The binder covered a mixed surface of helices, loops and strand on MbcT, an NAD(+) phosphorylase from Mycobacterium tuberculosis. On this surface, positively charged arginines lay among aromatic side chains and small, nonpolar alanines. The starting design was a helical minibinder of 70 residues.

Target sequence: MSDALDEGLVQRIDARGTIEWSETCYRYTGAHRDALSGEGARRFGGRWNPPLLFPAIYLADSAQACMVEVERAAQAASTTAEKMLEAAYRLHTIDVTDLAVLDLTTPQAREAVGLENDDIYGDDWSGCQAVGHAAWFLHMQGVLVPAAGGVGLVVTAYEQRTRPGQLQLRQSVDLTPALYQELRAT

Starting binder sequence: MSNKFTAEEMIKLILDELGEEPTPENIDKFLDFASKRGAKFSEDNGAQVKAFIDSLSTDEYKKLKEELEK

In silico complex, binder last:
């Protein structure tokens, strides 16, 4: 399934432009996955990238927000975060520097590009995927939005649009149930 | 578009990630590999398949690839 790039949507997103955004961000992966690869999202799709077109890296702006995403992934798999994390998972700290992002952190910004709360928090990703596709087409480096789990922000980084040094892996640690519980409490 | 995949749909995507054809034989090999490790998947829940593959250590992931190449 493919949607042609909507010229009207592209024009509306272009008119909004980007802001430069920097933050220490967090991502979890299985132990065999590359911390700075968006290939999983390219293959399976994500909320802000259609499948098969380009890679994308999803980063939470706090460790707590990242743990909410772990919990949501566990719930989708019909398990708990603690049981899931008995397996080998990693928590990555990734510095984001001067990323040119489409800022969708306010309801007004989202409305301007045709998105509603159900697009941000619901199960139908088609609207957000169209916005992400247009942003990537326009050479924006990412999209910044409230996390679907309701805690913090997520930046979706389009690594094909970034420059060297804008995404830097600072640390990787084992993501244990104990660490999850500690970070969830903060 | 929805982010939901059936278990079989997700297995086929994982086989493609591993460079393997999505044949019934390869799907059965994947399911057998998972079953030996205590994993079972609801037919309508591809998230369980994805969680299983993400849970594998580097050595286990390599073993899966070797098993599929037999």
């Amino acid at each position: 399934m493919s949607d042609a790039l909507d010229e009207g949507l592209v024009q509306r997103i272009d008119a909004r432009g980007t802001i430069e955004w920097s933050e220490t961000c967090y991502r979890y992966t299985g132990a065999h996955r590359d911390a700075l690869s968006g290939e999983g999202a390219r293959r399976f799709g994500g909320r802000w990238n259609p499948p098969l077109l380009f890679p994308a890296i999803y980063l939470a702006d706090s460790a707590q927000a990242c743990m909410v995403e772990v919990e949501r992934a566990a719930q989708a798999a019909s398990t708990t975060a603690e049981k899931m994390l008995e397996a080998a998972y990693r928590l990555h700290t990734i510095d984001v520097t001067d990323l040119a992002v489409l800022d969708l952190t306010t309801p007004q910004a989202r409305e301007a590009v045709g998105l509603e709360n159900d697009d941000i928090y619901g199960d139908d990703w088609s609207g957000c995927q169209a916005v992400g596709h247009a942003a990537w087409f326009l050479h924006m480096q990412g999209v910044l939005v409230p996390a679907a789990g309701g805690v913090g922000l997520v930046v979706t980084a389009y690594e094909q649009r970034t420059r060297p040094g804008q995404l830097q892996l600072r640390q990787s640690v084992d993501l244990t149930p104990a660490l999850y519980q500690e970070l969830r409490a903060t | 578009m929805s982010n939901k995949f059936t278990a079989e749909e997700m297995i086929k995507l994982i086989l493609d990630e591993l460079g393997e054809e999505p044949t019934p034989e390869n799907i059965d090999k994947f399911l057998d590999f998972a079953s030996k490790r205590g994993a079972k998947f609801s037919e309508d829940n591809g998230a369980q398949v994805k969680a299983f593959i993400d849970s594998l250590s580097t050595d286990e992931y390599k073993k899966l690839k070797e098993e599929l190449e037999k």

At the outset, the binder's helix 1 lay against target F44 and formed salt bridges with target R33 and R43. Helix 3 also met R33 and F44, along with target H32, A76, A77 and Y89. Helix 4 touched H32, and the N-terminal loop reached target W125. All structures and outcomes described here were predicted by computation and have not been verified by measurement.

## Variant 1: E17F

Binder E17, in helix 1, formed a salt bridge with target R33 and rested against target R43. Swapping it for phenylalanine was predicted to weaken binding greatly, and the starting design remained the running best. The ring lay against target E39 and R43 but could not pair with R33. Binder M10, I14 and K50 also lost contact with target F44. These losses probably outweighed the contacts gained by the N-terminal loop.

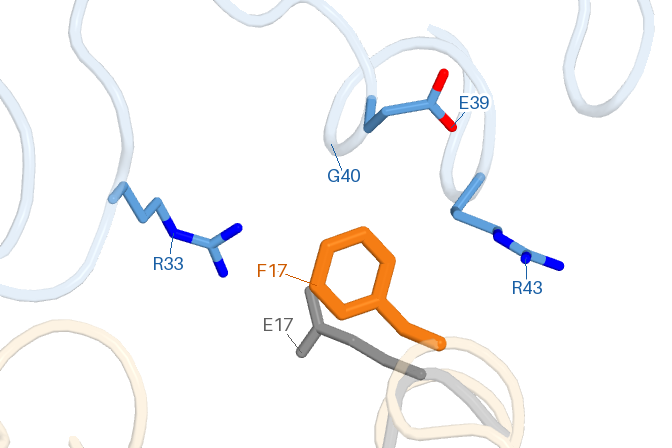
E17F is shown with the old side chain in gray, the new one in orange, and target R33, E39, G40 and R43 in blue. These views use one predicted model apiece and draw its polar contacts as dashes; only those that persist from model to model count as bonds in the text.

## Variant 2: M1H, D16E and D54H

Binder M1 shared a backbone hydrogen bond with target W125, D16 in helix 1 paired with target R43, and D54 in helix 3 paired with target R33 while touching Y89. With all three swapped, the modelled interface deteriorated sharply, and the variant was dropped. The binder could no longer be placed reliably, so there were no new contacts to interpret, and no single swap could be blamed.

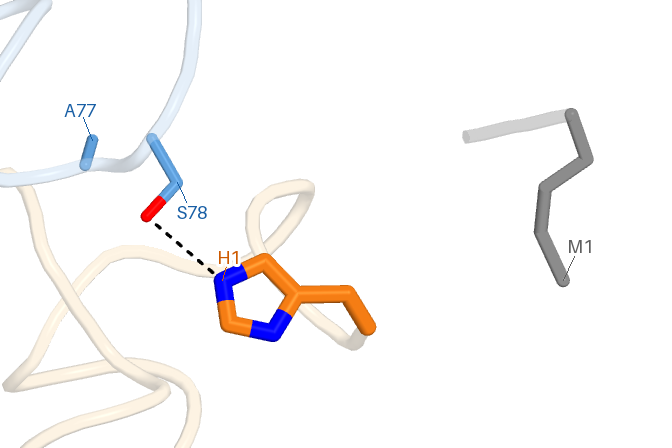
M1H is shown with target A77 and S78, with the old binder superimposed on the new pose.

## Variant 3: D16E, I53F and T58I

Before these swaps, binder D16 paired with target R43, the backbone of I53 in helix 3 hydrogen-bonded to target H32, and T58 in helix 4 grazed target A31 and H32. The variant was a better predicted binder and became the running best. E16 kept the salt bridge, I58 remained at the margin, and F53 added packing against H32 to the existing hydrogen bond. That packing may have helped, although the three contributions could not be separated.

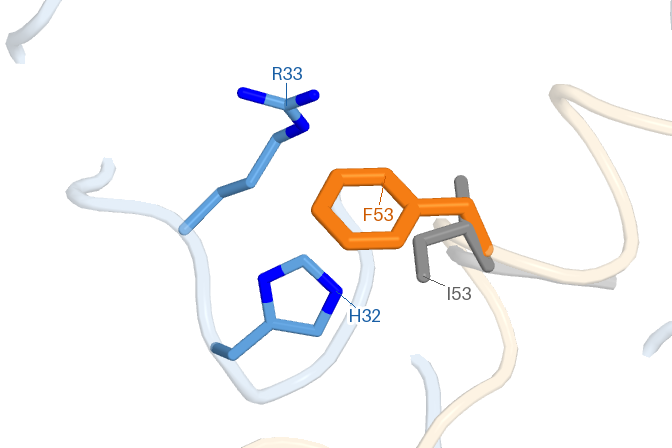
I53F is shown beside target H32 and R33.

## Variant 4: D54Y

Tyrosine replaced binder D54, the helix 3 residue that paired with target R33 and touched target Y89. The modelled interface improved, and the swap was carried forward. Y54 gave up the salt bridge but lay against target R33, F44 and Y89. An aromatic ring can pack against both the flat end of an arginine and other rings, which probably suited this spot. Binder E17 meanwhile still supplied R33 with an opposite charge.

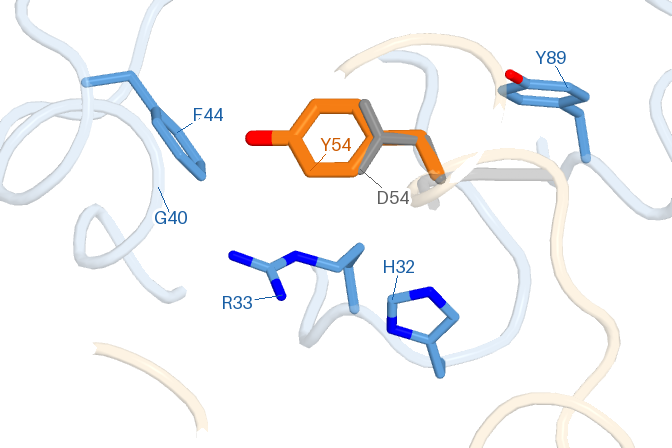
D54Y is shown among target H32, R33, G40, F44 and Y89.

## Variant 5: E16W

In helix 1, binder E16 held the salt bridge to target R43. Tryptophan in its place made a far poorer predicted binder and was not kept. W16 found no stable partner on the target, and binder L13 lost contact with R43. Despite new hydrogen bonds elsewhere, the result suggested that this position contributed through charge pairing, for which bulk was no substitute.

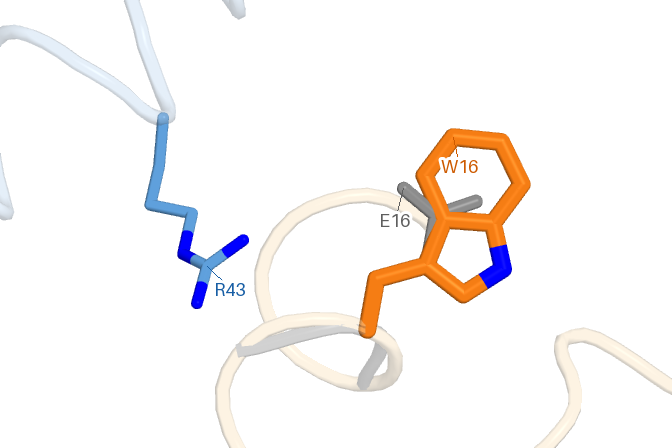
E16W is shown with target R43.

## Variant 6: E17F

Phenylalanine again replaced binder E17, the salt-bridge partner of target R33, this time in a running best that carried Y54. The swap was predicted to impair binding severely and was discarded. F17 once more lay against target E39 and R43, while binder K50 lost contact with target F44 and binder F53 lost its hydrogen bond to target H32. The similar outcomes in both backgrounds pointed to a need for an acid at position 17.

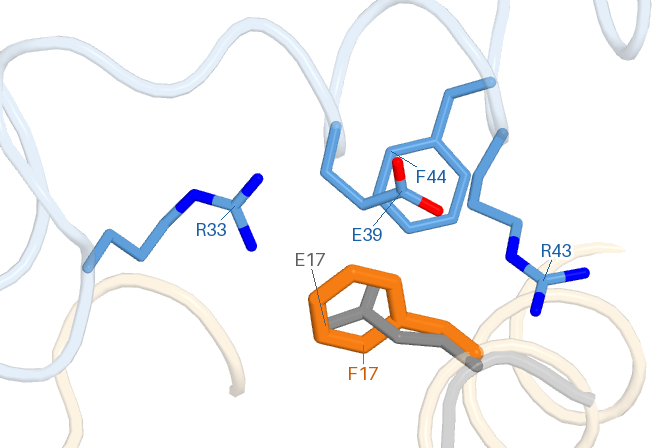
E17F is shown with target R33, E39, R43 and F44.

## Variant 7: S55Y

Binder S55, a small residue in helix 3, sat against target Y89. On its replacement by tyrosine, the modelled interface deteriorated greatly, so serine stayed. No dependable binding arrangement emerged. A large ring may have been too crowded beside Y89, but there were no reliable contacts to confirm this.

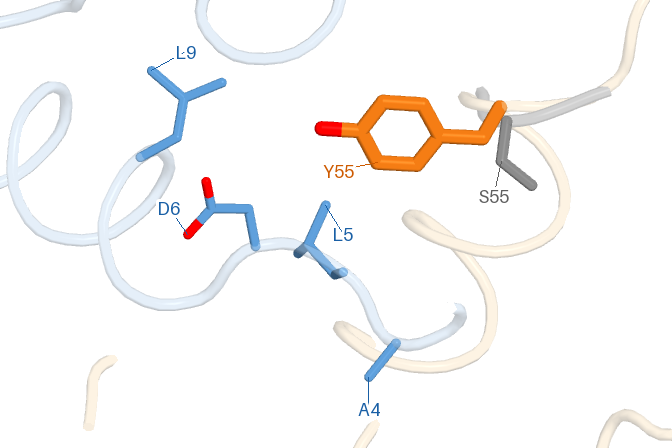
S55Y is shown with target A4, L5, D6 and L9, with the old binder overlaid on the new pose.

## Variant 8: N3R, Y54D and Y61L

Binder N3, in the N-terminal loop, touched target W125; Y54 lay against target R33, F44 and Y89; and Y61, in helix 4, met target H32. Together the swaps were predicted to weaken binding substantially, and none was retained. R3 and L61 kept the same partners, while D54 regained its salt bridge with R33 but did not reach F44. The pairing of binder E16 with target R43 also disappeared. Undoing the favorable D54Y swap probably contributed, although the other changes may have added to the cost.

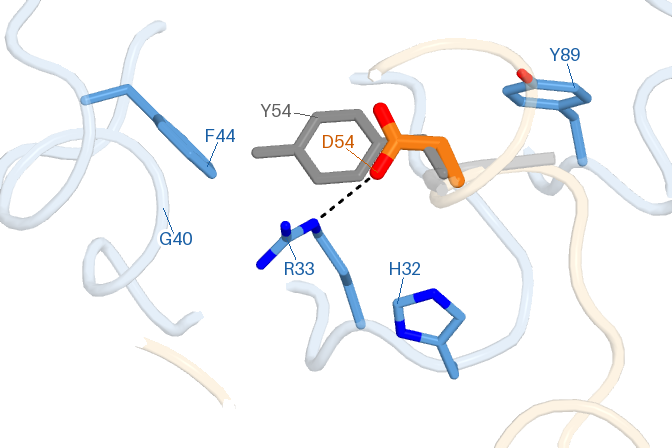
Y54D is shown among target H32, R33, G40, F44 and Y89.

## Variant 9: N3K, M10W and S55Y

These swaps altered binder N3 beside target W125, M10 in helix 1 beside target F44, and S55 beside target Y89. The result was a much poorer predicted binder, leaving the running best unchanged. Its position on the target was too uncertain to assign contacts. S55Y had done the same alone and might have been sufficient here, so little could be inferred about N3K or M10W.

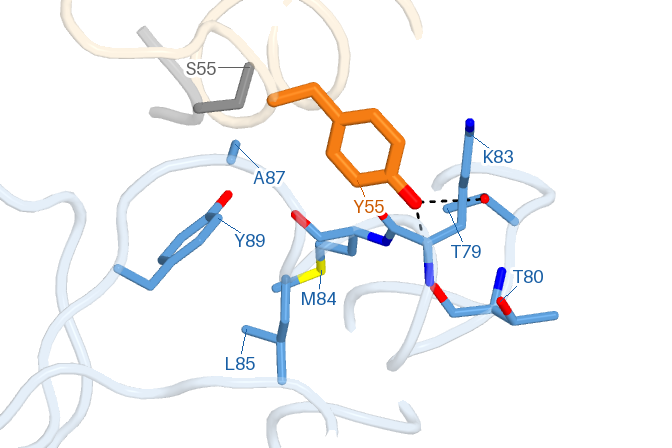
S55Y is shown with target T79, T80, K83, M84, L85, A87 and Y89.

## Variant 10: F53L

Leucine replaced binder F53, which both packed against target H32 and hydrogen-bonded to it through the backbone. Predicted binding was essentially unchanged, and the running best kept phenylalanine. L53 preserved both interactions, and binder I58 now also met H32. An aromatic ring therefore seemed unnecessary at position 53, where another sizeable hydrophobic side chain served about as well.

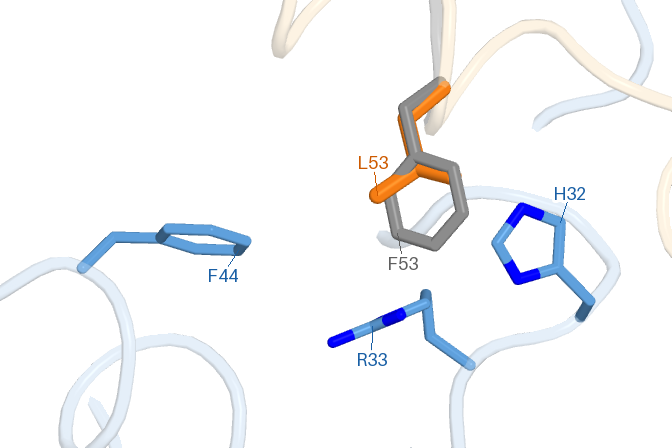
F53L is shown with target H32, R33 and F44.

## Variant 11: N3R

Binder N3, the loop residue resting on target W125, was swapped for arginine on its own. This was predicted to impair binding, and asparagine was retained. The longer side chain reached target P51 and Q129 as well as W125, and binder S2 gained a hydrogen bond to the backbone of target D123. These added contacts did not explain the decline.

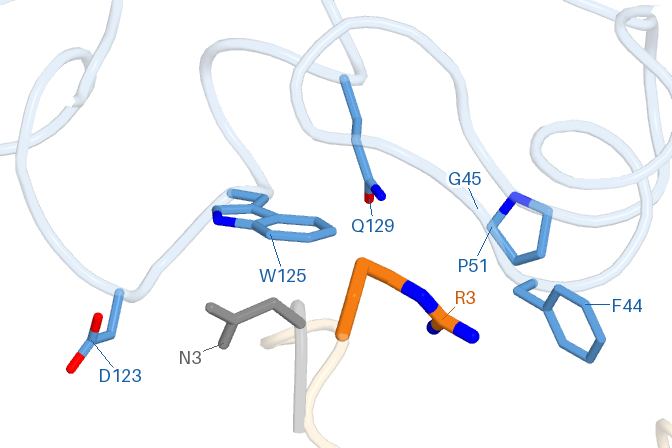
N3R is shown with target F44, G45, P51, D123, W125 and Q129.

## Variant 12: E17D

This swap shortened binder E17, the partner of target R33, by one methylene group. The modelled interface was about as good as before, and glutamate stayed in the running best. D17 maintained the salt bridge and also touched target R43. Set beside the phenylalanine variants, this suggested that negative charge mattered more here than exact length.

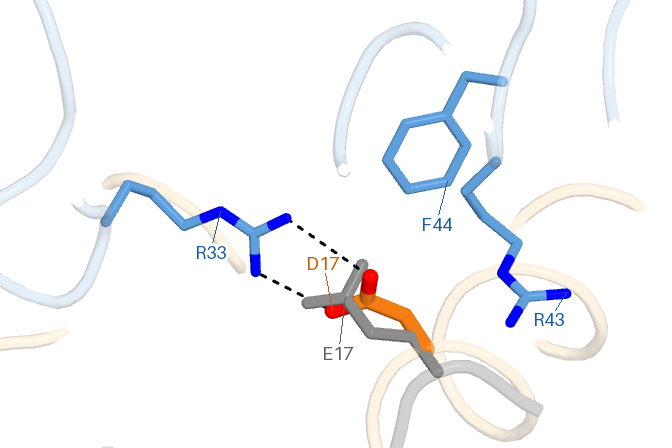
E17D is shown with target R33, R43 and F44.

## Variant 13: I14V

Binder I14 belonged to the hydrophobic face of helix 1 that covered target F44. Trimming it to valine made little difference to predicted binding, and the swap was not adopted. V14 still reached F44, which probably explained the tolerance. The N-terminal contacts also shifted, with binder S2 replacing N3 against target W125 and binder K4 pairing with target D124.

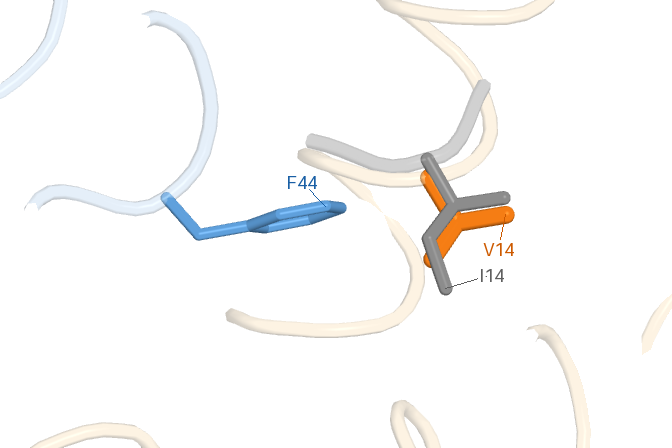
I14V is shown beside target F44.

## Variant 14: A51V

Binder A51, in helix 3, made only glancing contact with target A77 and Y89. Valine was predicted to strengthen binding and entered the running best. V51 settled against target A77 and M84, while binder Q48 gained a hydrogen bond to the A77 backbone and binder S55 gained one to Y89. The added methyl groups probably filled a small nonpolar space and helped seat the helix.

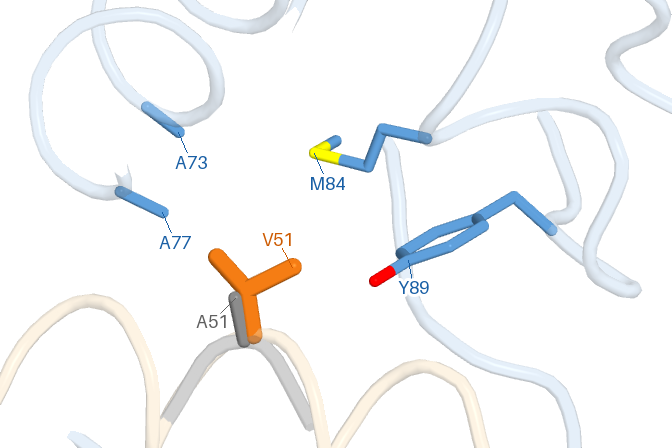
A51V is shown with target A73, A77, M84 and Y89.

## Variant 15: E17Y, A47V and Y61N

Binder E17 paired with target R33, A47 in helix 3 lay against target A76 and A77, and Y61 touched target H32. Swapping all three gave a far poorer predicted binder, which was set aside. Its placement on the target was unreliable. Removal of the acid at position 17 was a plausible cause, given the E17F results, but the effects of A47V and Y61N remained unresolved.

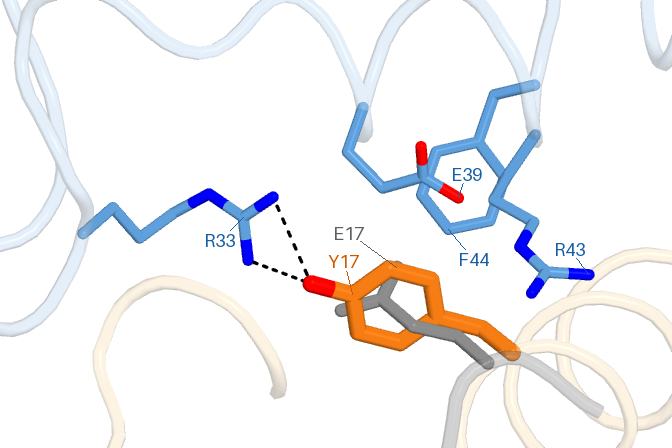
E17Y is shown with target R33, E39, R43 and F44.

## The final design and the preferences of the target

The best design overall was variant 14, which carried D16E, A51V, I53F, D54Y and T58I. It was a far better predicted binder than the starting design, and its interface was modelled with confidence.

Final binder sequence: MSNKFTAEEMIKLILEELGEEPTPENIDKFLDFASKRGAKFSEDNGAQVKVFFYSLSIDEYKKLKEELEK

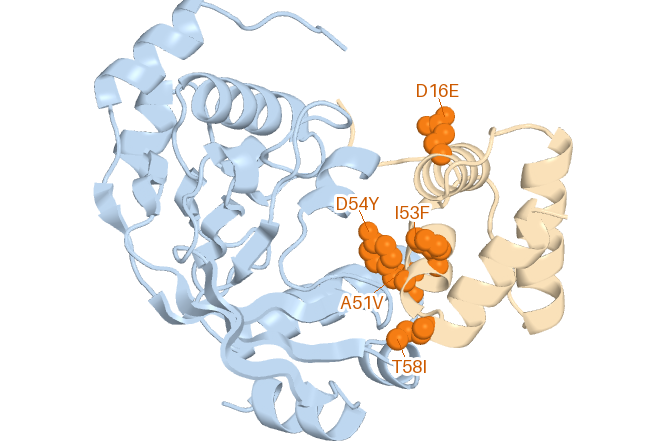
The whole final complex is shown with the target in pale blue, the binder in pale orange, and side chains that differ from the start as orange spheres.

The predictions favored a hydrophobic cover over target F44, flanked by acids at binder positions 16 and 17 that paired with target R43 and R33, respectively. Either aspartate or glutamate could form each bridge. Binder F5, M10, L13, I14, K50 and Y54 surrounded F44, with valine tolerated at position 14. In helix 3, the predictions preferred tyrosine to aspartate at 54, spanning target R33, F44 and Y89, and valine to alanine at 51, against target A77 and M84. Phenylalanine or leucine suited position 53 beside target H32, and a small serine suited 55 beside Y89. The changes to avoid, according to the predictions, were aromatic residues in place of the acids at 16 and 17, tyrosine at 55, and arginine at 3.